Biochemist: The target is a plasmid stabilization protein from Actinomycetes, with this sequence: MTYTVRVTSAARRQIRKLPRDGQERVLAVLSLLADEPRPPASKKLTGRSAWRVRTGNWRVIYEIHDDELLIMVIAAGNRRDVYRG

The starting binder is an antibody Fv: VH: EVQLVQSGAEVKKPGESLKISCKGSGYSFIFHSIGWVRQMPGKGLEWMGIINPSNSRTRYSPSFQGQVTISADKSITTAYLQWSSLKASDTAMYYCARSENLFFPPFPHWGQGTLVTVSS VL: DIVMTQTPLSSPVTLGQPASISCRSSQSSPYSNKEMYVYWLQQRPGQPPRLLIYENSNRASGVPDRFSGSGAGTDFTLKISRVEAEDVGVYYCMQDEKLPLTFGGGTKVEIK

The two are predicted to dock like this:
Amino acid sequence: MTYTVRVTSAARRQIRKLPRDGQERVLAVLSLLADEPRPPASKKLTGRSAWRVRTGNWRVIYEIHDDELLIMVIAAGNRRDVYRG
Amino acid sequence: EVQLVQSGAEVKKPGESLKISCKGSGYSFIFHSIGWVRQMPGKGLEWMGIINPSNSRTRYSPSFQGQVTISADKSITTAYLQWSSLKASDTAMYYCARSENLFFPPFPHWGQGTLVTVSS
Amino acid sequence: DIVMTQTPLSSPVTLGQPASISCRSSQSSPYSNKEMYVYWLQQRPGQPPRLLIYENSNRASGVPDRFSGSGAGTDFTLKISRVEAEDVGVYYCMQDEKLPLTFGGGTKVEIK
Repeated sequence: MTYTVRVTSAARRQIRKLPRDGQERVLAVLSLLADEPRPPASKKLTGRSAWRVRTGNWRVIYEIHDDELLIMVIAAGNRRDVYRG
Repeated sequence: EVQLVQSGAEVKKPGESLKISCKGSGYSFIFHSIGWVRQMPGKGLEWMGIINPSNSRTRYSPSFQGQVTISADKSITTAYLQWSSLKASDTAMYYCARSENLFFPPFPHWGQGTLVTVSS
Repeated sequence: DIVMTQTPLSSPVTLGQPASISCRSSQSSPYSNKEMYVYWLQQRPGQPPRLLIYENSNRASGVPDRFSGSGAGTDFTLKISRVEAEDVGVYYCMQDEKLPLTFGGGTKVEIK
């Protein structure tokens, strides 16, 4: 099943601030999440109903809504910046 | 140049089917979502739904779920909005709009609109 | 659904004078640490909508700097510093933090 991937406005602002190659890497991993919401590189965050996936030095924080086939990306950036949400 | 060219105005009777089109050009079609927006005469804007043309995945506003079908044919870079049975209340201007990318759905590009008139 | 409420409904303005349009969302973002972001569209008479401002305050490509957006929480403002004749039309705010995407009811800017 393919999930719909959406990105919150806050996460869009975070992605826009990345260098060009970081933006490309993050958007590429979002495309993969549509087909694999829980890839091997992902981890559920302790104490949160959110997931994390890494691509190089970049991390994406997202929620999985299986009942809607929806992934909501809520944060992205290098590993320090992403945990602010 | 990015362009969205919509099919021409339609005059229909209640109960008839209709499929209107939105042809994209000047960009790589499968890397951008297409949304549909209704504007009833003298009224504001209403989001109807959106399609990812790379995989045909759609999301509908609850108000339009089951009322219309959104589709795309990536081989001819065209998105569609269709009704199986039109009602007089479907009289409106219909816009297609293209997202910034598959994941950033603000709409920097809009089609010219298709006026649909449904009357007896 | 997130309701977007615009005021005023109509804003008659003398050429060269400022205009200010307000938009209020019925709730903050459920996803973005409660931060809401809005988009502003312009619809000139007989034309399709045009994106003016994205994510509260960023001007879209080709939008003159007399247009500015601001706001936080649930209250947002579009300002036109000096209204020109070409600015006549209806302005809409929009949110896309939560589906369905919703628009404000519109504010008509006209020259008096």

Structural biologist: All the structures and binding effects we discuss are computational predictions, not measurements.

Biochemist: Let's mark antibody residues HC or LC, for heavy or light chain, numbering each chain sequentially; unmarked residues are the target's. What does HC P106Q/LC E55W do?

Structural biologist: It is predicted to weaken binding, so the starting design remains the current lead. LC E55 forms a salt bridge with R16 and a backbone hydrogen bond to R13, while HC P106 only grazes R12. Tryptophan cannot keep that salt bridge, a plausible cost, but the mutant has no reliable pose and neither swap is isolated.

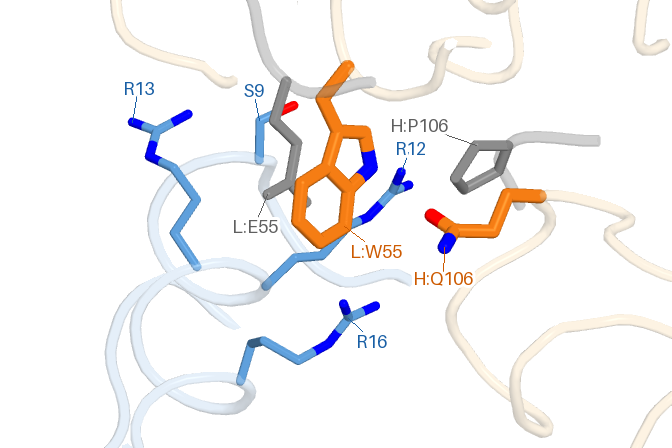
LC E55W and HC P106Q, with old side chains gray, new ones orange, and target residues S9, R12, R13 and R16 blue. Dashes in these pictures mark polar contacts in a single prediction; the text goes by what most predictions agree on, which may be fewer bonds.

Biochemist: What about HC R59K/LC E55R?

Structural biologist: That pair is predicted to be very damaging and is dropped. HC R59 pairs with E68, and lysine keeps its charge, but LC E55R turns a partner of R16 positive. Repulsion is a reasonable guess, though the binding arrangement is too uncertain to show it.

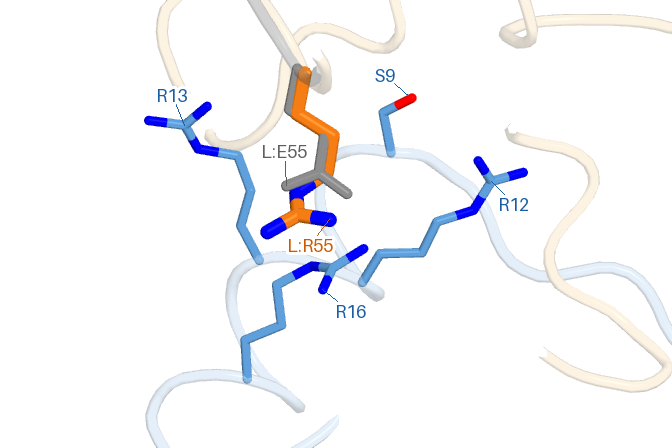
LC E55R laid onto the earlier pose, near S9, R12, R13 and R16.

Biochemist: How does LC E97L fare?

Structural biologist: It is predicted to strengthen binding and becomes the current lead. The glutamate lies against T8 and hydrogen-bonds to S9, whereas leucine merely brushes R6. The antibody shifts: LC N33 meets T8, HC F104 leaves I15 and R16, and LC K34 approaches the like charges of R6 and R12. These contacts don't readily explain the gain.

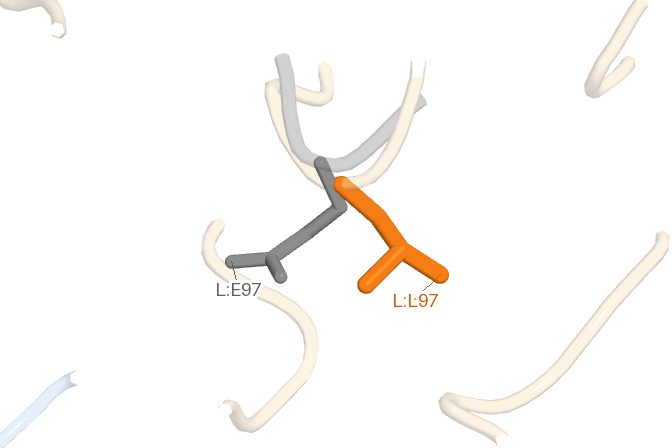
LC E97L, with the old binder laid onto the new pose.

Biochemist: And LC Y31N/Y54K on that background?

Structural biologist: The prediction is weaker binding, so both tyrosines stay. Neither residue at LC 31 holds a stable target contact here. The framework swap LC Y54K puts a positive charge near R16, which may be unfavorable, and the hydrogen bond from HC N52 to S31 also disappears.

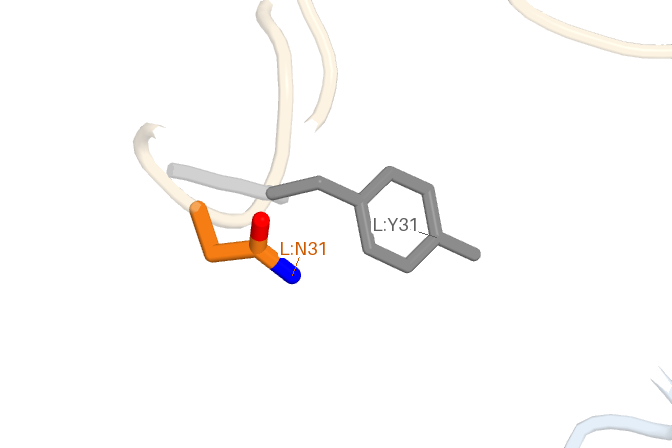
LC Y31N, with the old binder superimposed on the new pose.

Biochemist: What happens with HC E100D/HC F104W/LC Y37I?

Structural biologist: This mutant is predicted to be very harmful, and none of it is kept. Aspartate, one carbon shorter than glutamate, loses the salt bridge from HC 100 to R16. Isoleucine at LC 37 gives up the tyrosine's hydrogen bond to S9 and most of its packing. The tryptophan adds contact with I15 and L27, but the individual effects can't be separated.

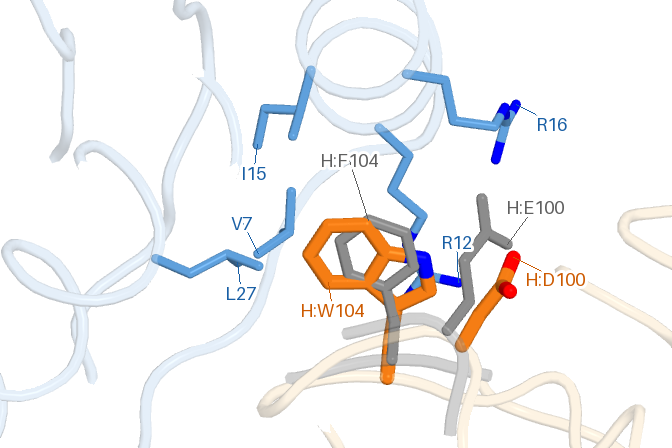
HC F104W and HC E100D with V7, R12, I15, R16 and L27.

Biochemist: How about HC F104Q/LC E35Y?

Structural biologist: Binding is predicted to weaken sharply, so the current lead stands. HC F104 rests against V7 and R12, while LC E35 scarcely reaches S9. With no dependable pose for the mutant, the cause stays open.

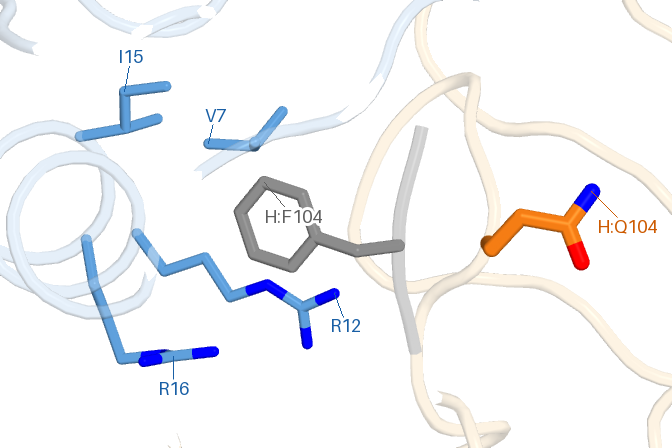
HC F104Q laid onto the earlier pose, beside V7, R12, I15 and R16.

Biochemist: What does HC L102M do?

Structural biologist: It is predicted to be harmful, and leucine stays. Both side chains sit against L27 on a target helix, so the contacts don't distinguish them. Perhaps branched leucine fits that surface better than the more flexible methionine.

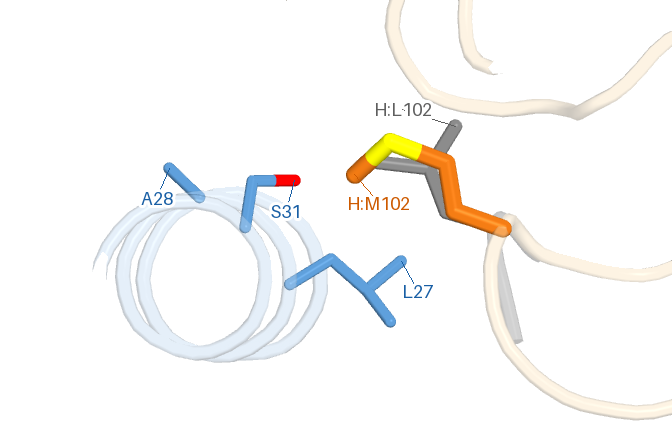
HC L102M beside L27, A28 and S31.

Biochemist: And HC N52Q?

Structural biologist: That swap is predicted to weaken binding and is set aside. Asparagine hydrogen-bonds to S31, but glutamine makes only glancing contact. Both carry an amide, so the extra carbon probably moves it out of position.

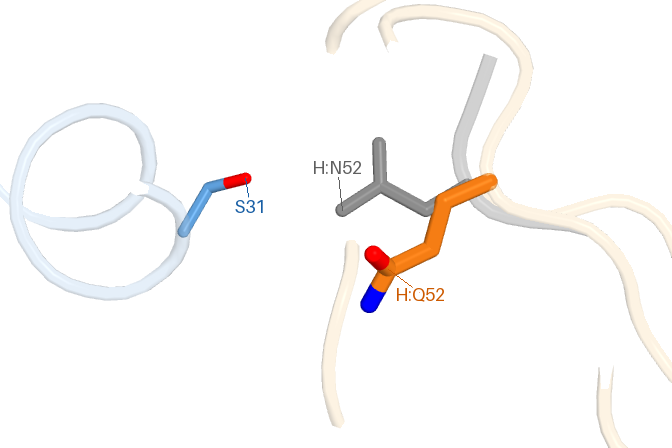
HC N52Q next to S31.

Biochemist: What comes of HC R57K/LC Y31F?

Structural biologist: It is predicted to be damaging, so neither swap carries forward. Lysine keeps the arginine's hydrogen bond to T2 and salt bridge with D35, and phenylalanine at LC 31 gains contact with M72. Nothing there accounts for the decline.

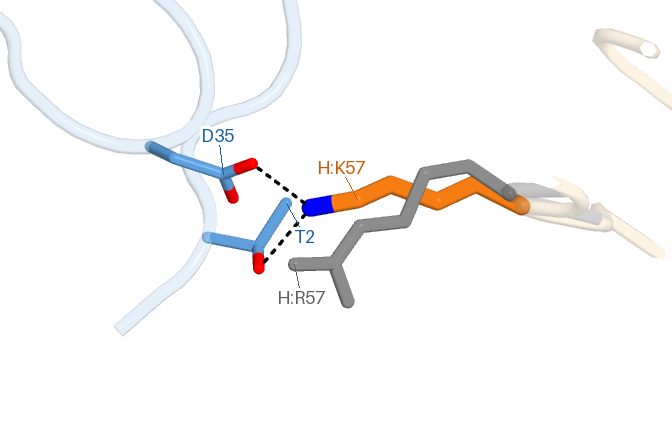
HC R57K with T2 and D35.

Biochemist: How does HC F104I compare?

Structural biologist: It is predicted to be advantageous and becomes the current lead. Isoleucine keeps the contacts with V7 and R12 and adds I15. Elsewhere, HC F31 meets L27 as HC F103 leaves it, and LC N33 hydrogen-bonds to E63. A compact side chain may settle here more easily than a ring.

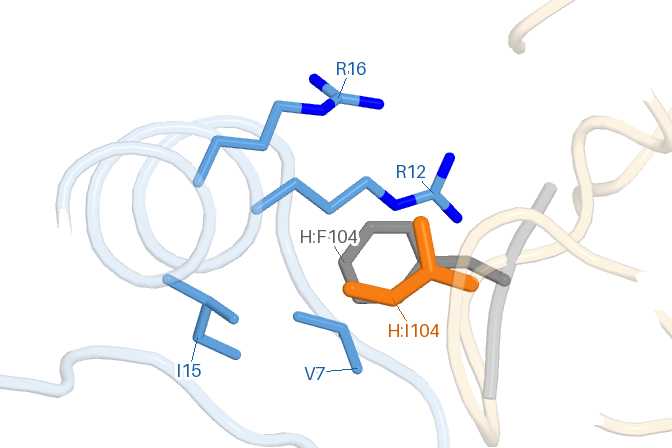
HC F104I among V7, R12, I15 and R16.

Biochemist: What about HC S54L/R57N?

Structural biologist: Together they are predicted to strengthen binding, and both join the current lead. Serine at HC 54 hardly reaches S31, whereas leucine lies against A28, a suitable nonpolar partner. HC 57 trades its salt bridge with D35 for a hydrogen bond. HC N55 gains a bond to the S31 backbone and HC F103 regains L27, although the recent I15 and E63 contacts go. A closer fit along this helix may explain the gain.

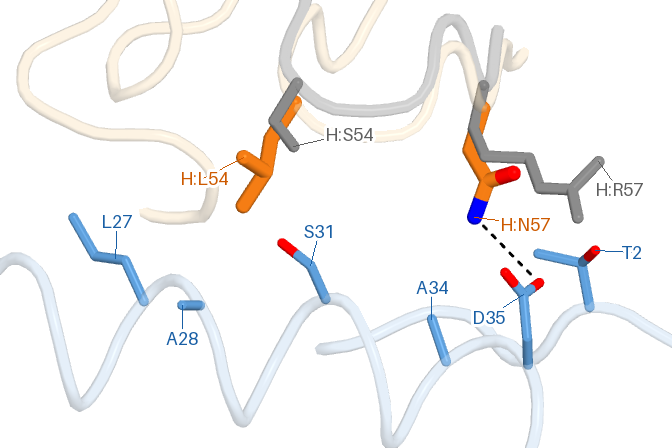
HC S54L and HC R57N with T2, L27, A28, S31, A34 and D35.

Biochemist: What is the effect of HC L102F?

Structural biologist: It is predicted to weaken binding greatly, so it is dropped. Leucine's contact with L27 vanishes, and phenylalanine finds no lasting partner. Both are hydrophobic, which suggests that shape matters at this position.

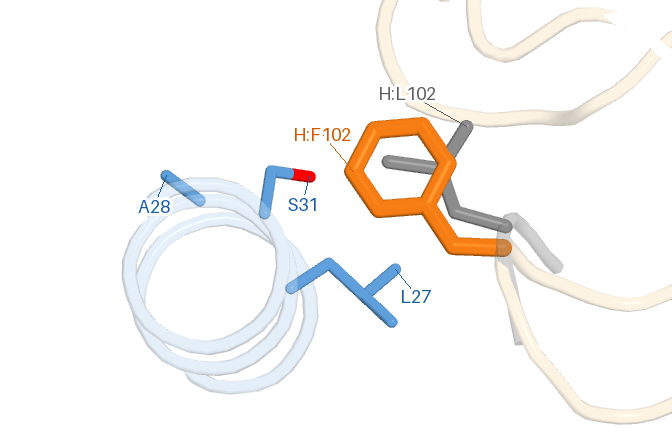
HC L102F near L27, A28 and S31.

Biochemist: And HC L102G/I104F?

Structural biologist: This pair is predicted to be severely damaging, leaving the current lead unchanged. Glycine has no side chain to cover L27, and HC F31 loses that residue too. Phenylalanine at HC 104 still meets V7 and R12, but it reverses an earlier favorable swap, so both changes may contribute.

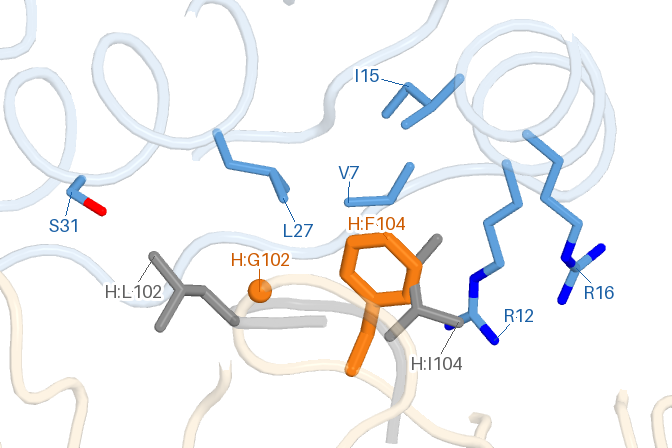
HC L102G and HC I104F with V7, R12, I15, R16, L27 and S31.

Biochemist: How does HC E100R turn out?

Structural biologist: It is predicted to be very harmful, and glutamate stays. The arginine still touches R16, but a salt bridge gives way to neighboring positive charges. Lost attraction and added repulsion are the likely reasons.

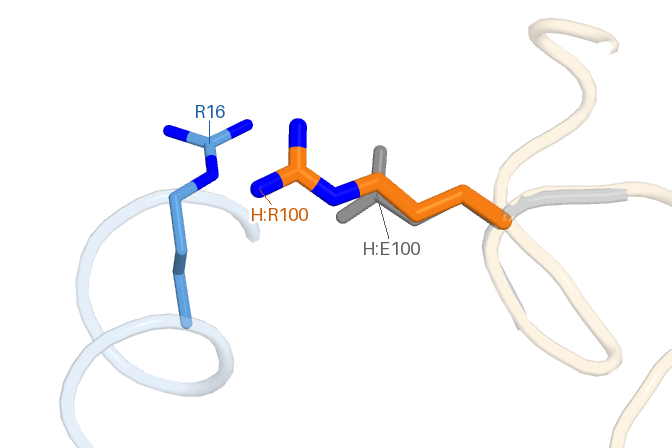
HC E100R beside R16.

Biochemist: What happens with HC P106N/LC Y37L/LC L99N?

Structural biologist: The combination is predicted to be helpful and becomes the current lead. At LC 99, a leucine that only skims T4 and R6 gives way to an asparagine that hydrogen-bonds to R6. LC 37 keeps R12 but lets go of S9, and HC 106 goes from no stable contact to grazing R16. Packing increases around S31 and R16, while contacts with V7, T8 and E68 are lost. A polar partner plausibly suits R6, but no single swap can take the credit.

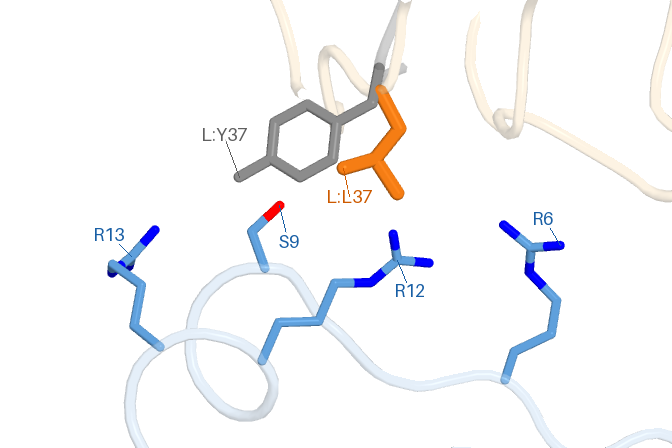
LC Y37L with R6, S9, R12 and R13.

Biochemist: What about HC F31H/I104D?

Structural biologist: It is predicted to be tolerated, with about the same binding, so the current lead is retained. Histidine at HC 31 keeps E24 but loses L27. Isoleucine at HC 104 lies against R12 and R16, and aspartate forms salt bridges with both. Meanwhile, the bridges from HC E100 to R16 and LC E55 to R12 disappear. The arginines may simply be exchanging partners, with gains and losses cancelling.

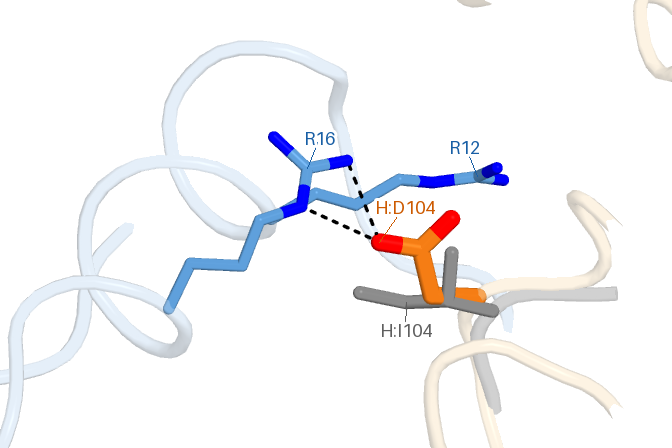
HC I104D with R12 and R16.

Biochemist: What does HC S28T do?

Structural biologist: It is predicted to be harmless but brings no clear gain, and isn't adopted. Serine lightly brushes R20 and E24, while threonine hydrogen-bonds to R20. An extra bond may be worth little if it only replaces one to water.

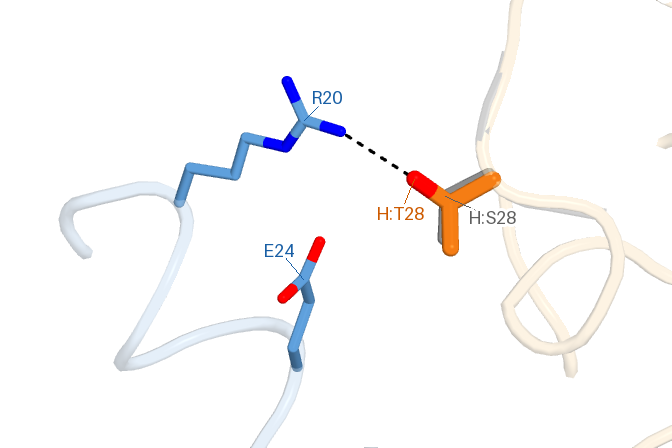
HC S28T near R20 and E24.

Biochemist: And HC N106Y/LC Y31G?

Structural biologist: That mutant is predicted to weaken binding and is not kept. Either residue at HC 106 makes only slight contact with R16. In the current lead, however, LC Y31 lies across R6, L70 and M72 on the target's strands, and glycine gives all that up. This is a plausible cause, though contacts with S9, R16 and S31 also fall away elsewhere.

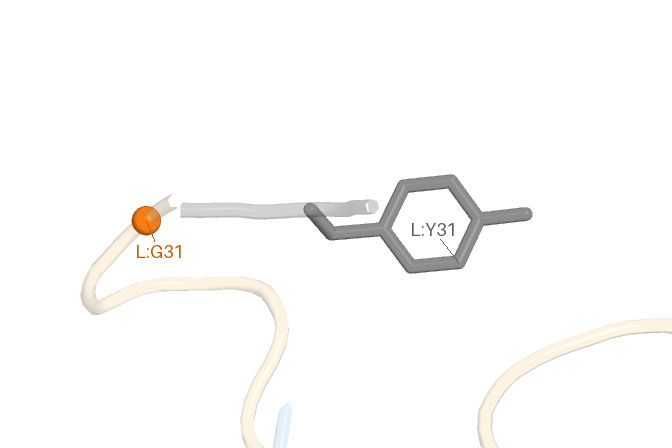
LC Y31G, with the old binder overlaid on the new pose.

Biochemist: Which variant ranks highest overall?

Structural biologist: The one carrying HC S54L/R57N/F104I/P106N and LC Y37L/E97L/L99N. It is predicted to bind far better than the starting design, with a confidently modelled interface. Its sequence is: VH: EVQLVQSGAEVKKPGESLKISCKGSGYSFIFHSIGWVRQMPGKGLEWMGIINPLNSNTRYSPSFQGQVTISADKSITTAYLQWSSLKASDTAMYYCARSENLFIPNFPHWGQGTLVTVSS VL: DIVMTQTPLSSPVTLGQPASISCRSSQSSPYSNKEMLVYWLQQRPGQPPRLLIYENSNRASGVPDRFSGSGAGTDFTLKISRVEAEDVGVYYCMQDLKNPLTFGGGTKVEIK

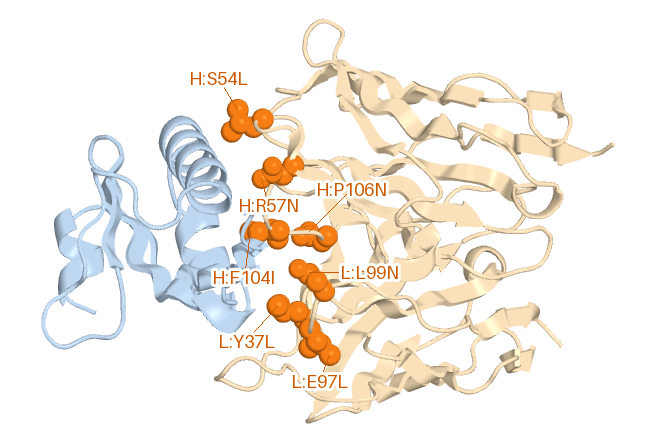
The whole final complex, with the target pale blue, the binder pale orange, and side chains that differ from the start as orange spheres.

Biochemist: So what does this target want from a binder?

Structural biologist: The predictions favor acidic and polar partners for its arginines. HC E100 pairs with R16, LC E55 with R12 and R16, and LC D96 with R6 and R12, while LC Y39 and LC N99 add hydrogen bonds. At HC 104, isoleucine is preferred to phenylalanine, and aspartate is tolerated alongside HC F31H.

Along the helix from E24 to S31, they favor well-fitted hydrophobic side chains: leucine at HC 102 against L27, supported by HC F31, HC L54 and HC F103. Short amides at HC N52 and HC N55 supply hydrogen bonds to S31. Elsewhere, the ring of LC Y31 covers R6, L70 and M72, and LC E35 hydrogen-bonds to S9.

They argue against placing positive charge near R16, lengthening HC N52, or replacing HC L102 with something more flexible or bulkier. Glycine at HC 102 or LC 31 and a shorter acid at HC 100 also look best avoided, although those appear only in combination with other swaps.